The target is a DUF721 domain-containing protein.

Target sequence: MAKRLSKALRGKRRWVGVACSPEFEDRSSLQAHMEQLWNVFGIDSKIRLMEFYPASSLEGKEITATLDASEPRAYAVLQVPHPSFTLLRTFIESEDSMSSHKLRSCTSSGKIRLVRERMGMPKPSRKR

Starting minibinder sequence: MSEKERELAEMVRVLGKNIVGLDEAVKQGDFEAAKLLAAAIRSLIKIIPRKIEEVKEERAAAQ

Here is the predicted structure of the unmutated complex.
């Protein structure tokens, strides 16, 4: 008999804005790194990489300015299933997360709009 | 079991898995994986004492 998570648990999500090492210049390199991290963190849920802004991009520079960061960084937004959020934040909210994992939490919310607003990310395109 | 106790138990379980994984990574010569596992172990060891205190406080408040 297979166990299933309830629909309510699978349906709840947190949106996490992260800073990443500037060495990640494209989405696929960050995705590969994060998949290794999730395995190491013991996270078996699917965390989705929603948005990515390399350090050299205008968006990345705007986010750096908004956050008053002392060095260039890449940035991303993650969609995290609720059951995985507590374990994930244990690793990515620690003081040494950037040096240890090349990734650090900046903010999180149940609404992706708030994450974007807090970090100074562009709004998504509407119809068009 | 309370939500905080469940969280503590999960952190300890992941710590154990990471220690086994670190041993295996070193034996296979996969030193990049070993470094990632060591960092995860370090993060868990740093936070687990705080989680233990949270559980102790919760139990004391319930008495």

Every structure and outcome here comes from computation, and none has been measured.

## Candidate 1

Is the L37V, A40L, R42K variant worth synthesizing if the goal is tighter binding?

Result: No, it is predicted to bind worse. In the starting binder's second helix, Leu37 rests against target Val40, Ala40 meets target Phe91, and Arg42 forms a salt bridge with target Asp96. The variant has no reliable pose, and the three edits cannot be judged separately. The starting design remains the incumbent, the best design so far.

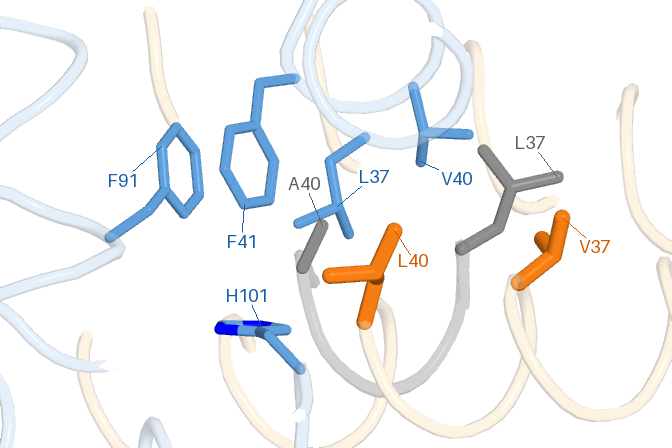
Binder edits A40L and L37V, with old side chains in gray, new ones in orange, and target residues including Val40, Phe41 and Phe91 in blue. Only one of the repeated predictions is pictured each time, with dashes for its possible hydrogen bonds; some don't hold up in repeat predictions, and the text doesn't count them.

## Candidate 2

Is R42K alone harmful or helpful?

Result: Neither, apparently; predicted binding is about the same, and the incumbent stays. Lysine keeps the positive charge but only grazes target Asp96, where arginine makes a salt bridge. That bridge seems dispensable in this design.

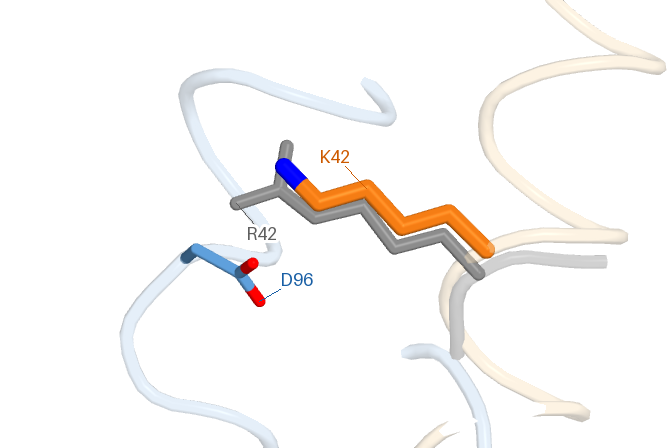
Binder edit R42K with target Asp96.

## Candidate 3

Would N18L compromise the binder's hold on the target?

Result: Yes, the predicted hold weakens. Asn18, in the binder's first helix, hydrogen-bonds to the backbone of target Val40. A leucine side chain cannot make that bond, which may be why the variant finds no convincing placement.

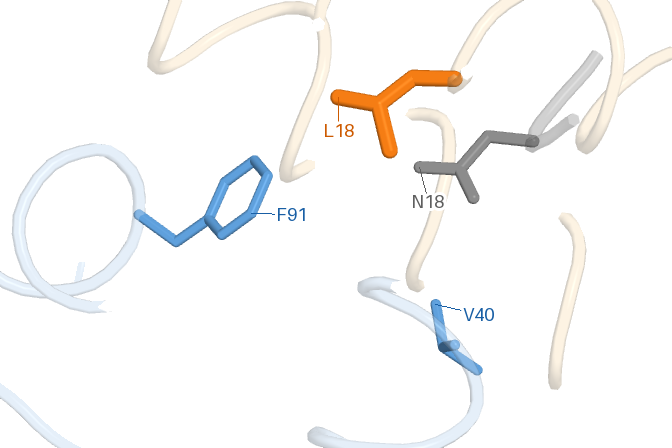
Binder edit N18L with target Val40 and Phe91.

## Candidate 4

True or false: the V14W, K17T, K46H variant would outperform the incumbent.

Result: False, it is predicted to underperform. In the incumbent's first helix, Val14 brushes target Phe41, Leu87 and Phe91, while Lys17 has no steady partner. Lys46, in its second helix, just reaches target Asp96. Tryptophan may be too bulky to replace valine here, but three edits and an uncertain pose leave the cause open.

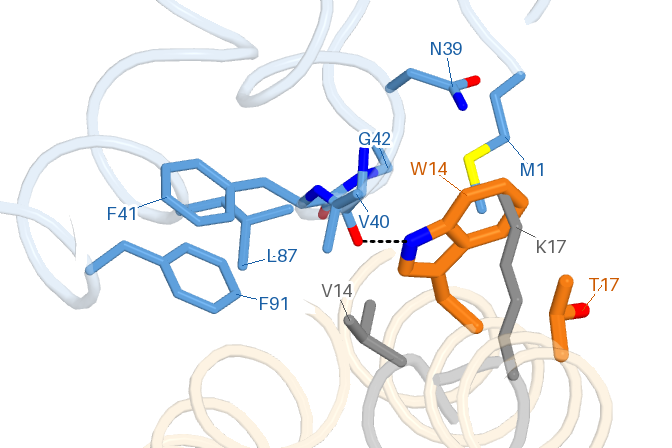
Binder edits V14W and K17T with target residues including Phe41, Leu87 and Phe91.

## Candidate 5

Would L36I, A40Y and R42N together be a step backward?

Result: Yes, predicted binding worsens. These second-helix edits replace the residues that meet target Leu37 and Val40 (binder Leu36), target Phe91 (binder Ala40) and target Asp96 (binder Arg42). No dependable pose emerges. Tyrosine could crowd a space that fits alanine, though either accompanying edit might also hurt.

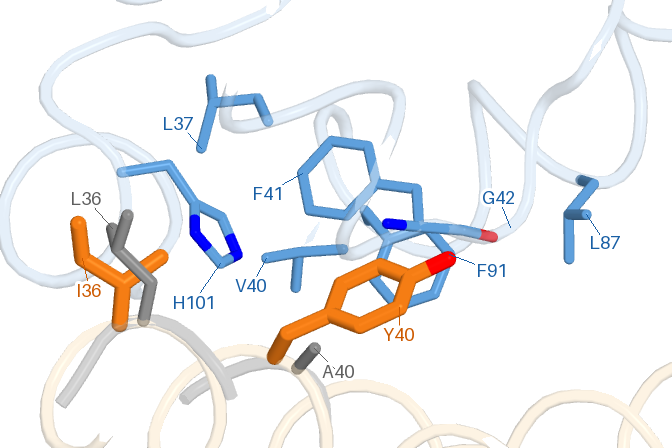
Binder edits A40Y and L36I laid onto the incumbent's pose, with target residues including Leu37, Val40 and Phe91.

## Candidate 6

What do E7H, A40Y and R42K do to affinity for the target?

Result: They lower predicted affinity. Glu7, in the incumbent's first helix, lies against target Thr86, but the variant's pose is too uncertain to assign new contacts. Since R42K alone changes little, suspicion falls on E7H or on a tyrosine crowding target Phe91. All three candidates that enlarge binder Ala40 fare worse, although none isolates that change.

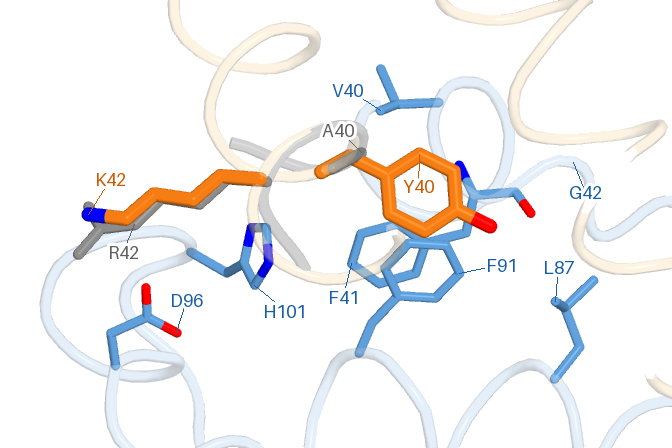
Binder edits A40Y and R42K laid onto the incumbent's pose, with target residues including Phe41, Phe91 and Asp96.

## Candidate 7

Is the L37R variant worth synthesizing for tighter binding?

Result: Yes, likely worth it, as predicted binding is far better. Both leucine and arginine at this second-helix position lean on target Val40, so that contact does not explain the gain. Arginine may suit the site because its long stem preserves packing while its charged tip can face water or polar groups. L37R is carried forward in the new incumbent.

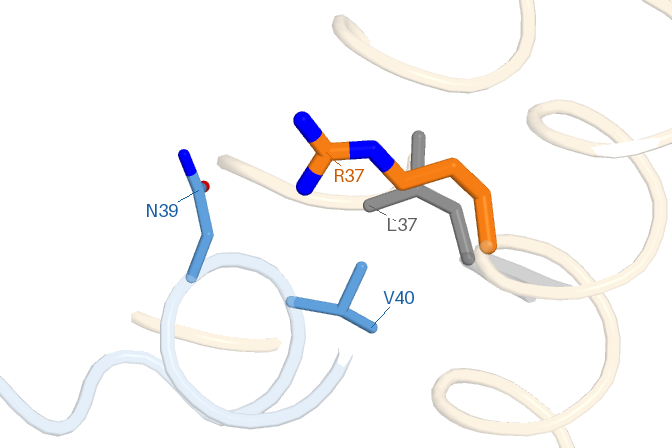
Binder edit L37R with target Asn39 and Val40.

## Candidate 8

Is the pair V14I and R37Y harmful or helpful?

Result: Very harmful, according to the prediction. Binder Val14 sits against target Phe41, Gly42 and Leu87 in the incumbent, whereas the larger isoleucine keeps only Leu87. Binder Tyr37 still meets target Val40 but lacks arginine's charge and flexibility. Either edit could account for the drop.

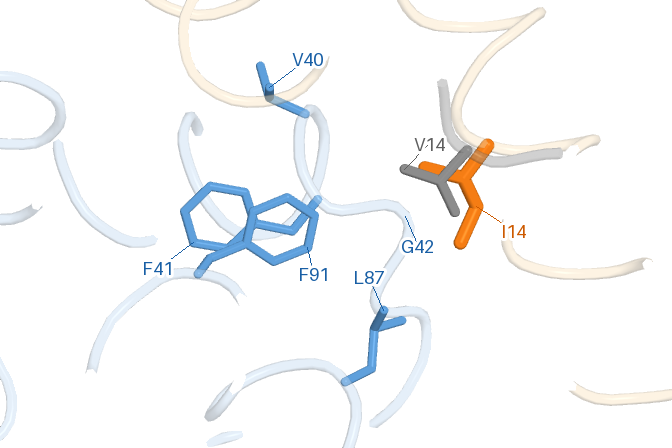
Binder edit V14I with target residues including Phe41, Gly42 and Leu87.

## Candidate 9

Would E7M with S43D compromise the binder's hold?

Result: Unlikely; the hold is predicted to tighten. Binder Met7 keeps glutamate's contact with target Thr86 and also reaches Leu87. In the second helix, Asp43 retains serine's packing against target Phe91 and hydrogen bond to His101, and adds a hydrogen bond to target Ser94, plausibly because a carboxylate offers two accepting oxygens. Elsewhere, binder Arg42 gains packing with target Asp96, and binder Ala39 leaves target Ser100. Neither edit can take sole credit, and both join the incumbent.

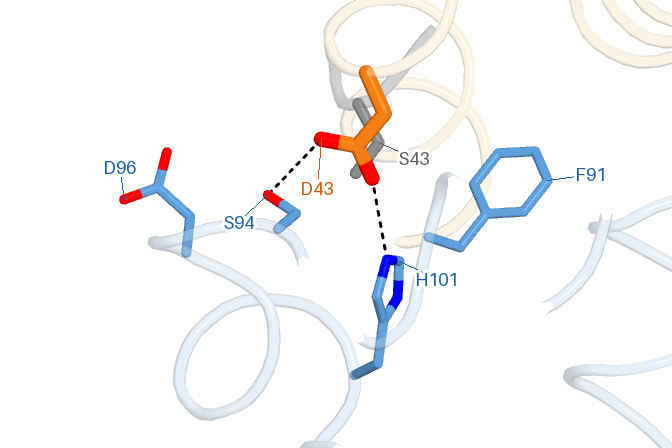
Binder edit S43D with target Phe91, Ser94, Asp96 and His101.

## Candidate 10

True or false: the R13P, L36F, D43M variant would outperform the incumbent.

Result: False, it is predicted to fall far behind. In the incumbent, first-helix Arg13 skims target Gly42, and Leu36 nestles against target Gln36, Leu37 and Val40. The variant cannot be placed with confidence, and each edit is suspect. Proline tends to break helices, phenylalanine needs more room, and methionine cannot reproduce aspartate's hydrogen bonds to target Ser94 and His101.

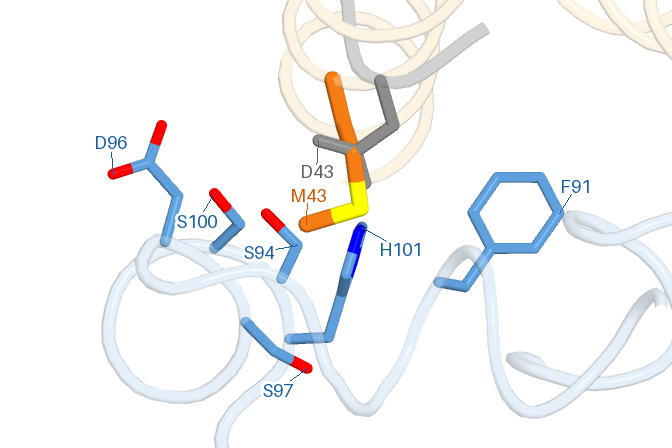
Binder edit D43M with target residues including Phe91, Ser94 and His101.

## Candidate 11

Would V14F with K17Y be a step backward for this binder?

Result: Yes, predicted binding worsens sharply. Binder Val14 fits against target Phe41 and Gly42, while binder Lys17 has no lasting contact. With aromatic rings at both positions, no reliable pose remains. This is consistent with limited room around Val14, though the tyrosine may contribute.

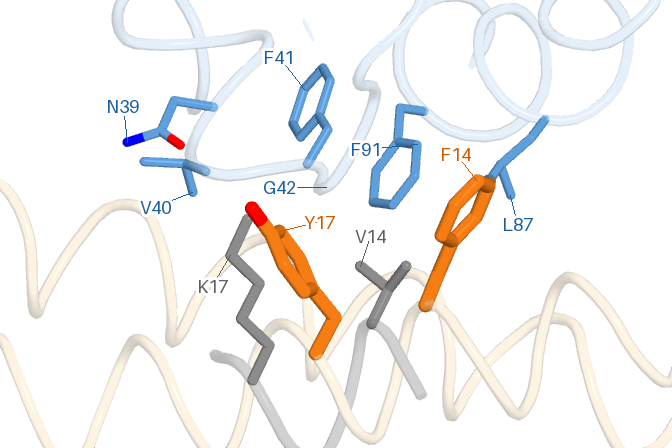
Binder edits V14F and K17Y with target residues including Asn39, Phe41 and Gly42.

## Candidate 12

What does L36F alone do to affinity?

Result: It greatly lowers predicted affinity. Phenylalanine still meets target Leu37 and Val40 but loses leucine's contact with target Gln36. Hydrophobicity alone appears insufficient, and a flat, rigid ring probably fits this helical surface less well than leucine does. This edit could by itself explain a drop like that of candidate 10.

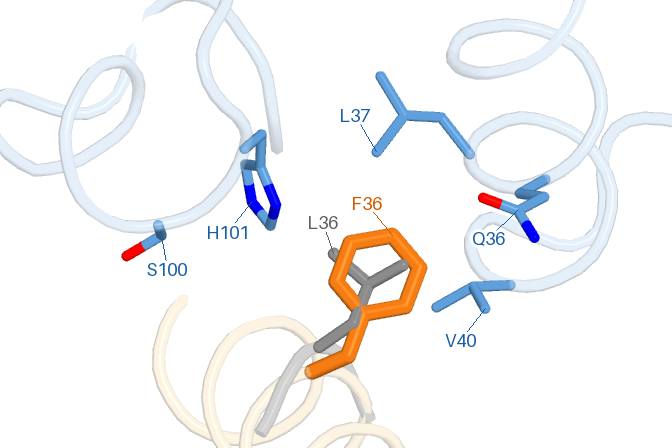
Binder edit L36F with target residues including Gln36, Leu37 and Val40.

## Candidate 13

Is the R13Q, L44I variant worth synthesizing for tighter binding?

Result: No, it is expected to bind worse. Binder Gln13 gives up arginine's faint contact with target Gly42, while Ile44, in the second helix, stays against target Phe91 as leucine does. Binder Met11 gains contact with target Thr90, but binder Asp43 loses its hydrogen bond to target Ser94. Isoleucine branches closer to the backbone and may alter the local fit, though its effect is not separated from that of R13Q.

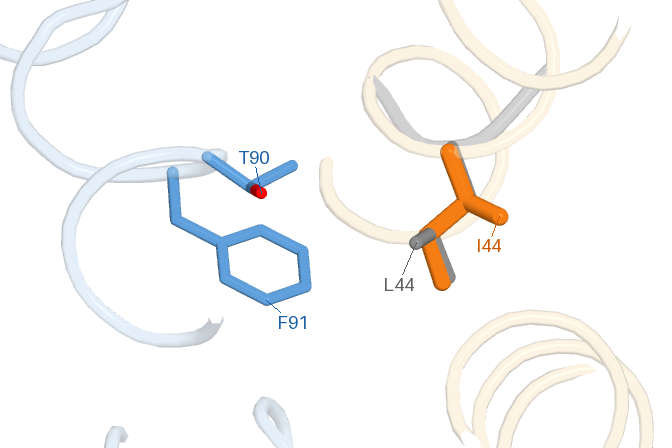
Binder edit L44I with target Thr90 and Phe91.

## Candidate 14

Is the combination M7E, A33L and K46R harmful or helpful?

Result: Helpful, apparently, since predicted binding improves. Restoring binder Glu7 keeps the contact with target Thr86 and drops Leu87. In the second helix, Leu33 lightly touches target Gln36 and Val40, where alanine brushes only Gln36, and Arg46 keeps the salt bridge that lysine now makes with target Asp96. These modest changes do not clearly explain the gain. All three edits enter the incumbent.

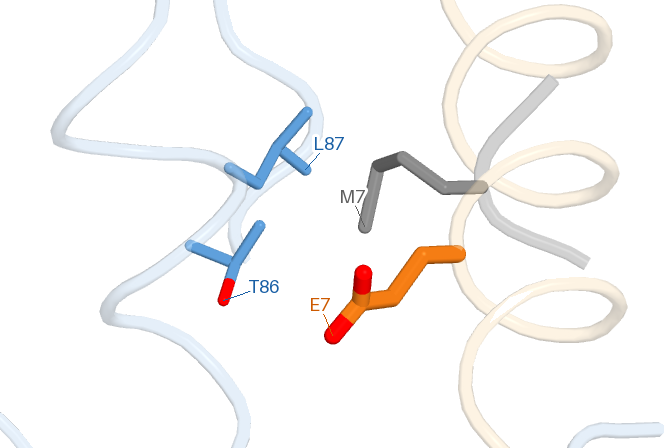
Binder edit M7E with target Thr86 and Leu87.

## Candidate 15

Would R13I with L44F compromise the binder's hold?

Result: Yes, the modelled hold weakens. Binder Arg13 now hydrogen-bonds to the backbone of target Gly42, and isoleucine loses that contact. Binder Phe44 reaches target Phe41 as well as Phe91, and the pose shifts.

Binder Glu32 gains a salt bridge to target Lys102, and binder Leu36 and Ala39 pick up target His33 and Ser100, respectively. In exchange, binder Glu7 leaves target Thr86, binder Val14 leaves target Phe41, and binder Arg37 loses a hydrogen bond to target Asn39. The new contacts apparently fail to make up for the old.

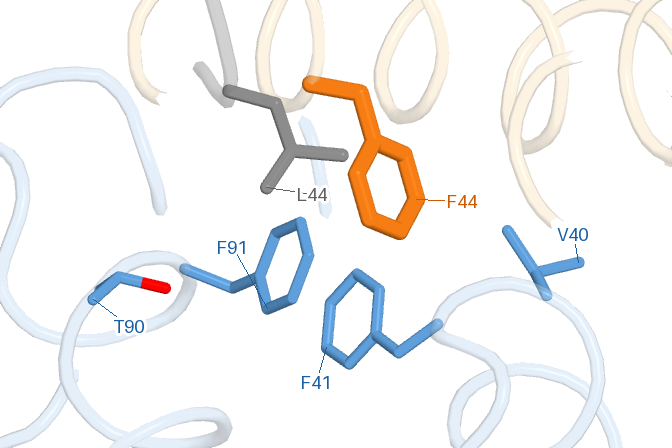
Binder edit L44F with target Val40, Phe41, Thr90 and Phe91.

## Candidate 16

True or false: the E10D, L33A, R46K variant would outperform the incumbent.

Result: False, it is expected to underperform. Position 10, in the binder's first helix, has no steady partner with either acid. Binder Ala33 loses leucine's light contacts, and binder Lys46 only skims target Asp96 instead of forming a salt bridge. The bond from binder Arg13 to target Gly42 also disappears. Together with candidate 14, this suggests that Leu33, Arg46 or both are useful, although E10D is not cleared.

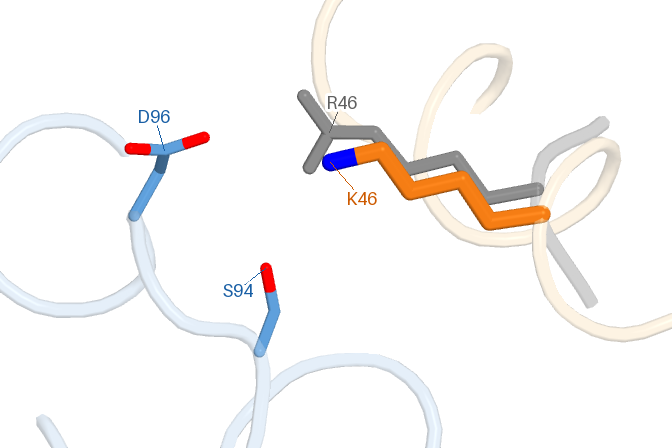
Binder edit R46K with target Ser94 and Asp96.

## Candidate 17

Would L36K be a step backward?

Result: Yes, a large one in predicted binding. Binder Leu36 lies snugly against target Gln36 and Leu37, whereas lysine makes only glancing contact with target His33 and Val40. Binder Arg42 also loses its packing against target Asp96. A flexible, charged side chain seems a poor replacement for leucine's compact nonpolar surface.

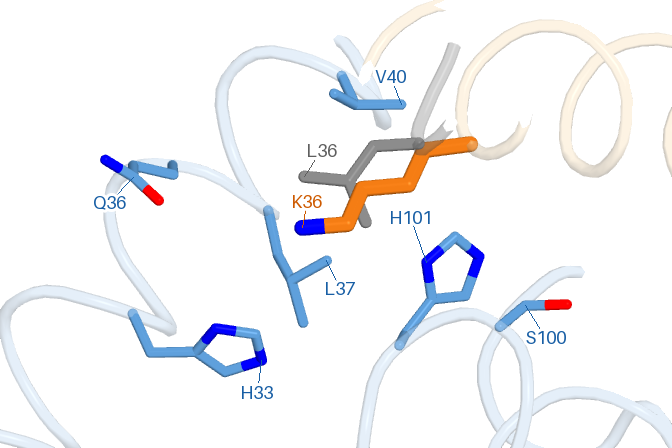
Binder edit L36K with target residues including His33, Gln36, Leu37 and Val40.

## Candidate 18

What do E7R and R42M do to affinity?

Result: They lower computed affinity. Binder Arg7 trades contact with target Thr86 for a hydrogen bond to the backbone of target Pro83. The incumbent's Arg42 lies against target Asp96, forms a salt bridge with it and hydrogen-bonds to target Ser100; methionine does none of this. Binder Arg13 again loses its bond to target Gly42. The lost polar contacts are a plausible cause, but E7R may share the blame.

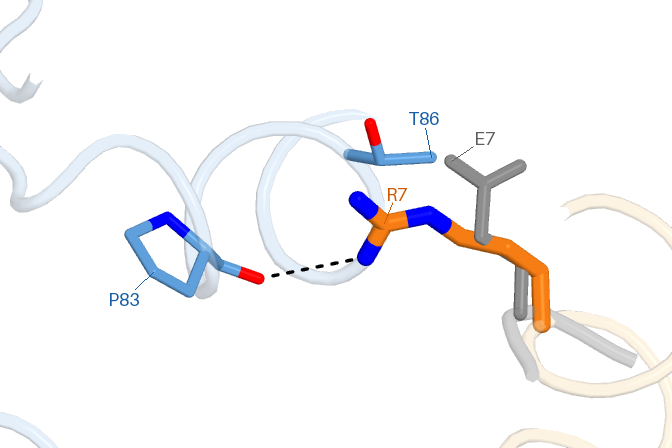
Binder edit E7R with target Pro83 and Thr86.

## Candidate 19

Is the E7D variant worth synthesizing for tighter binding?

Result: Probably not; predicted binding looks unchanged. Aspartate is shorter than glutamate but keeps both the charge and the contact with target Thr86, so the extra length seems unimportant. The incumbent stays.

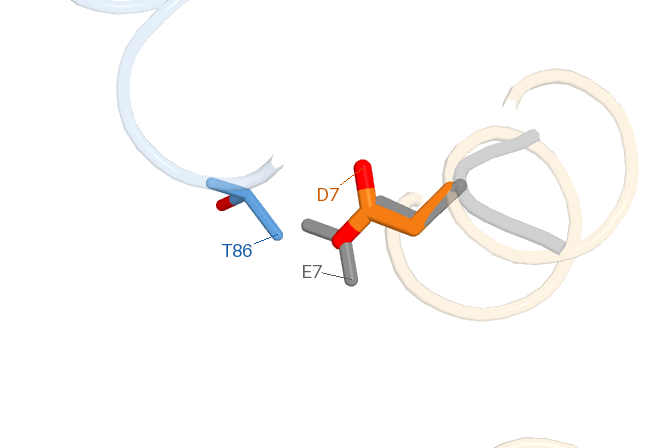
Binder edit E7D with target Thr86.

## What the predictions favor

The best design overall is candidate 14, which differs from the start by A33L, L37R, S43D and K46R. It is predicted to bind far better than the start, and its interface is modelled with confidence.

Final sequence: MSEKERELAEMVRVLGKNIVGLDEAVKQGDFELAKLRAAAIRDLIRIIPRKIEEVKEERAAAQ

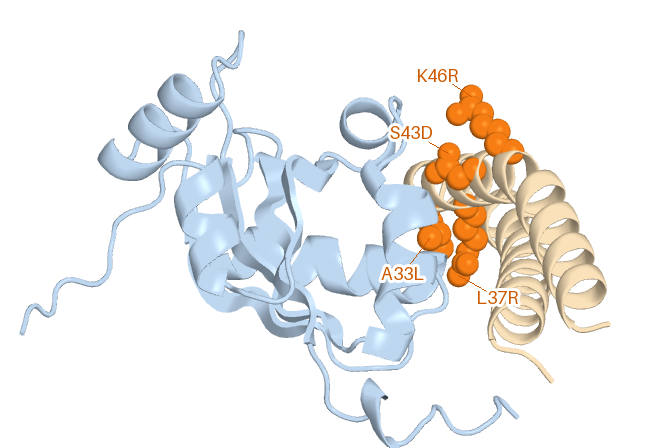
The whole final complex, with the target in pale blue, the binder in pale orange, and side chains that differ from the start as orange spheres.

The predictions favor closely fitted nonpolar side chains on both binder helices. Binder Leu36 meets target Gln36 and Leu37, and has strong support from single edits. Binder Val14 lies against target Phe41, Gly42 and Leu87, while binder Ala40 and Leu44 meet target Phe91; the case for keeping these three rests on combined edits. Binder Ile47 contacts target Thr90 but is untested.

Around this core, the predictions favor polar side chains. Binder Asn18 bonds to the backbone of target Val40, and binder Arg13 and Lys17 to the backbone of target Gly42 and Asn39, respectively. Binder Arg37, the only gain traced to a single edit, combines packing against target Val40 with a hydrogen bond to Asn39. Binder Arg42 and Arg46 both pair with target Asp96, although lysine at 42 is tolerated in the starting design. Binder Asp43 and Leu33 arrive in favorable combinations, but their own contributions are uncertain, and Asp43 retains only its packing against target Phe91 in the final model. Either acid serves at binder position 7.

The predictions argue most clearly against phenylalanine or lysine at binder position 36 and leucine at 18. More tentatively, they disfavor enlarging binder Val14 or Ala40, reshaping Leu44, and replacing Arg13 or Arg42 with uncharged residues.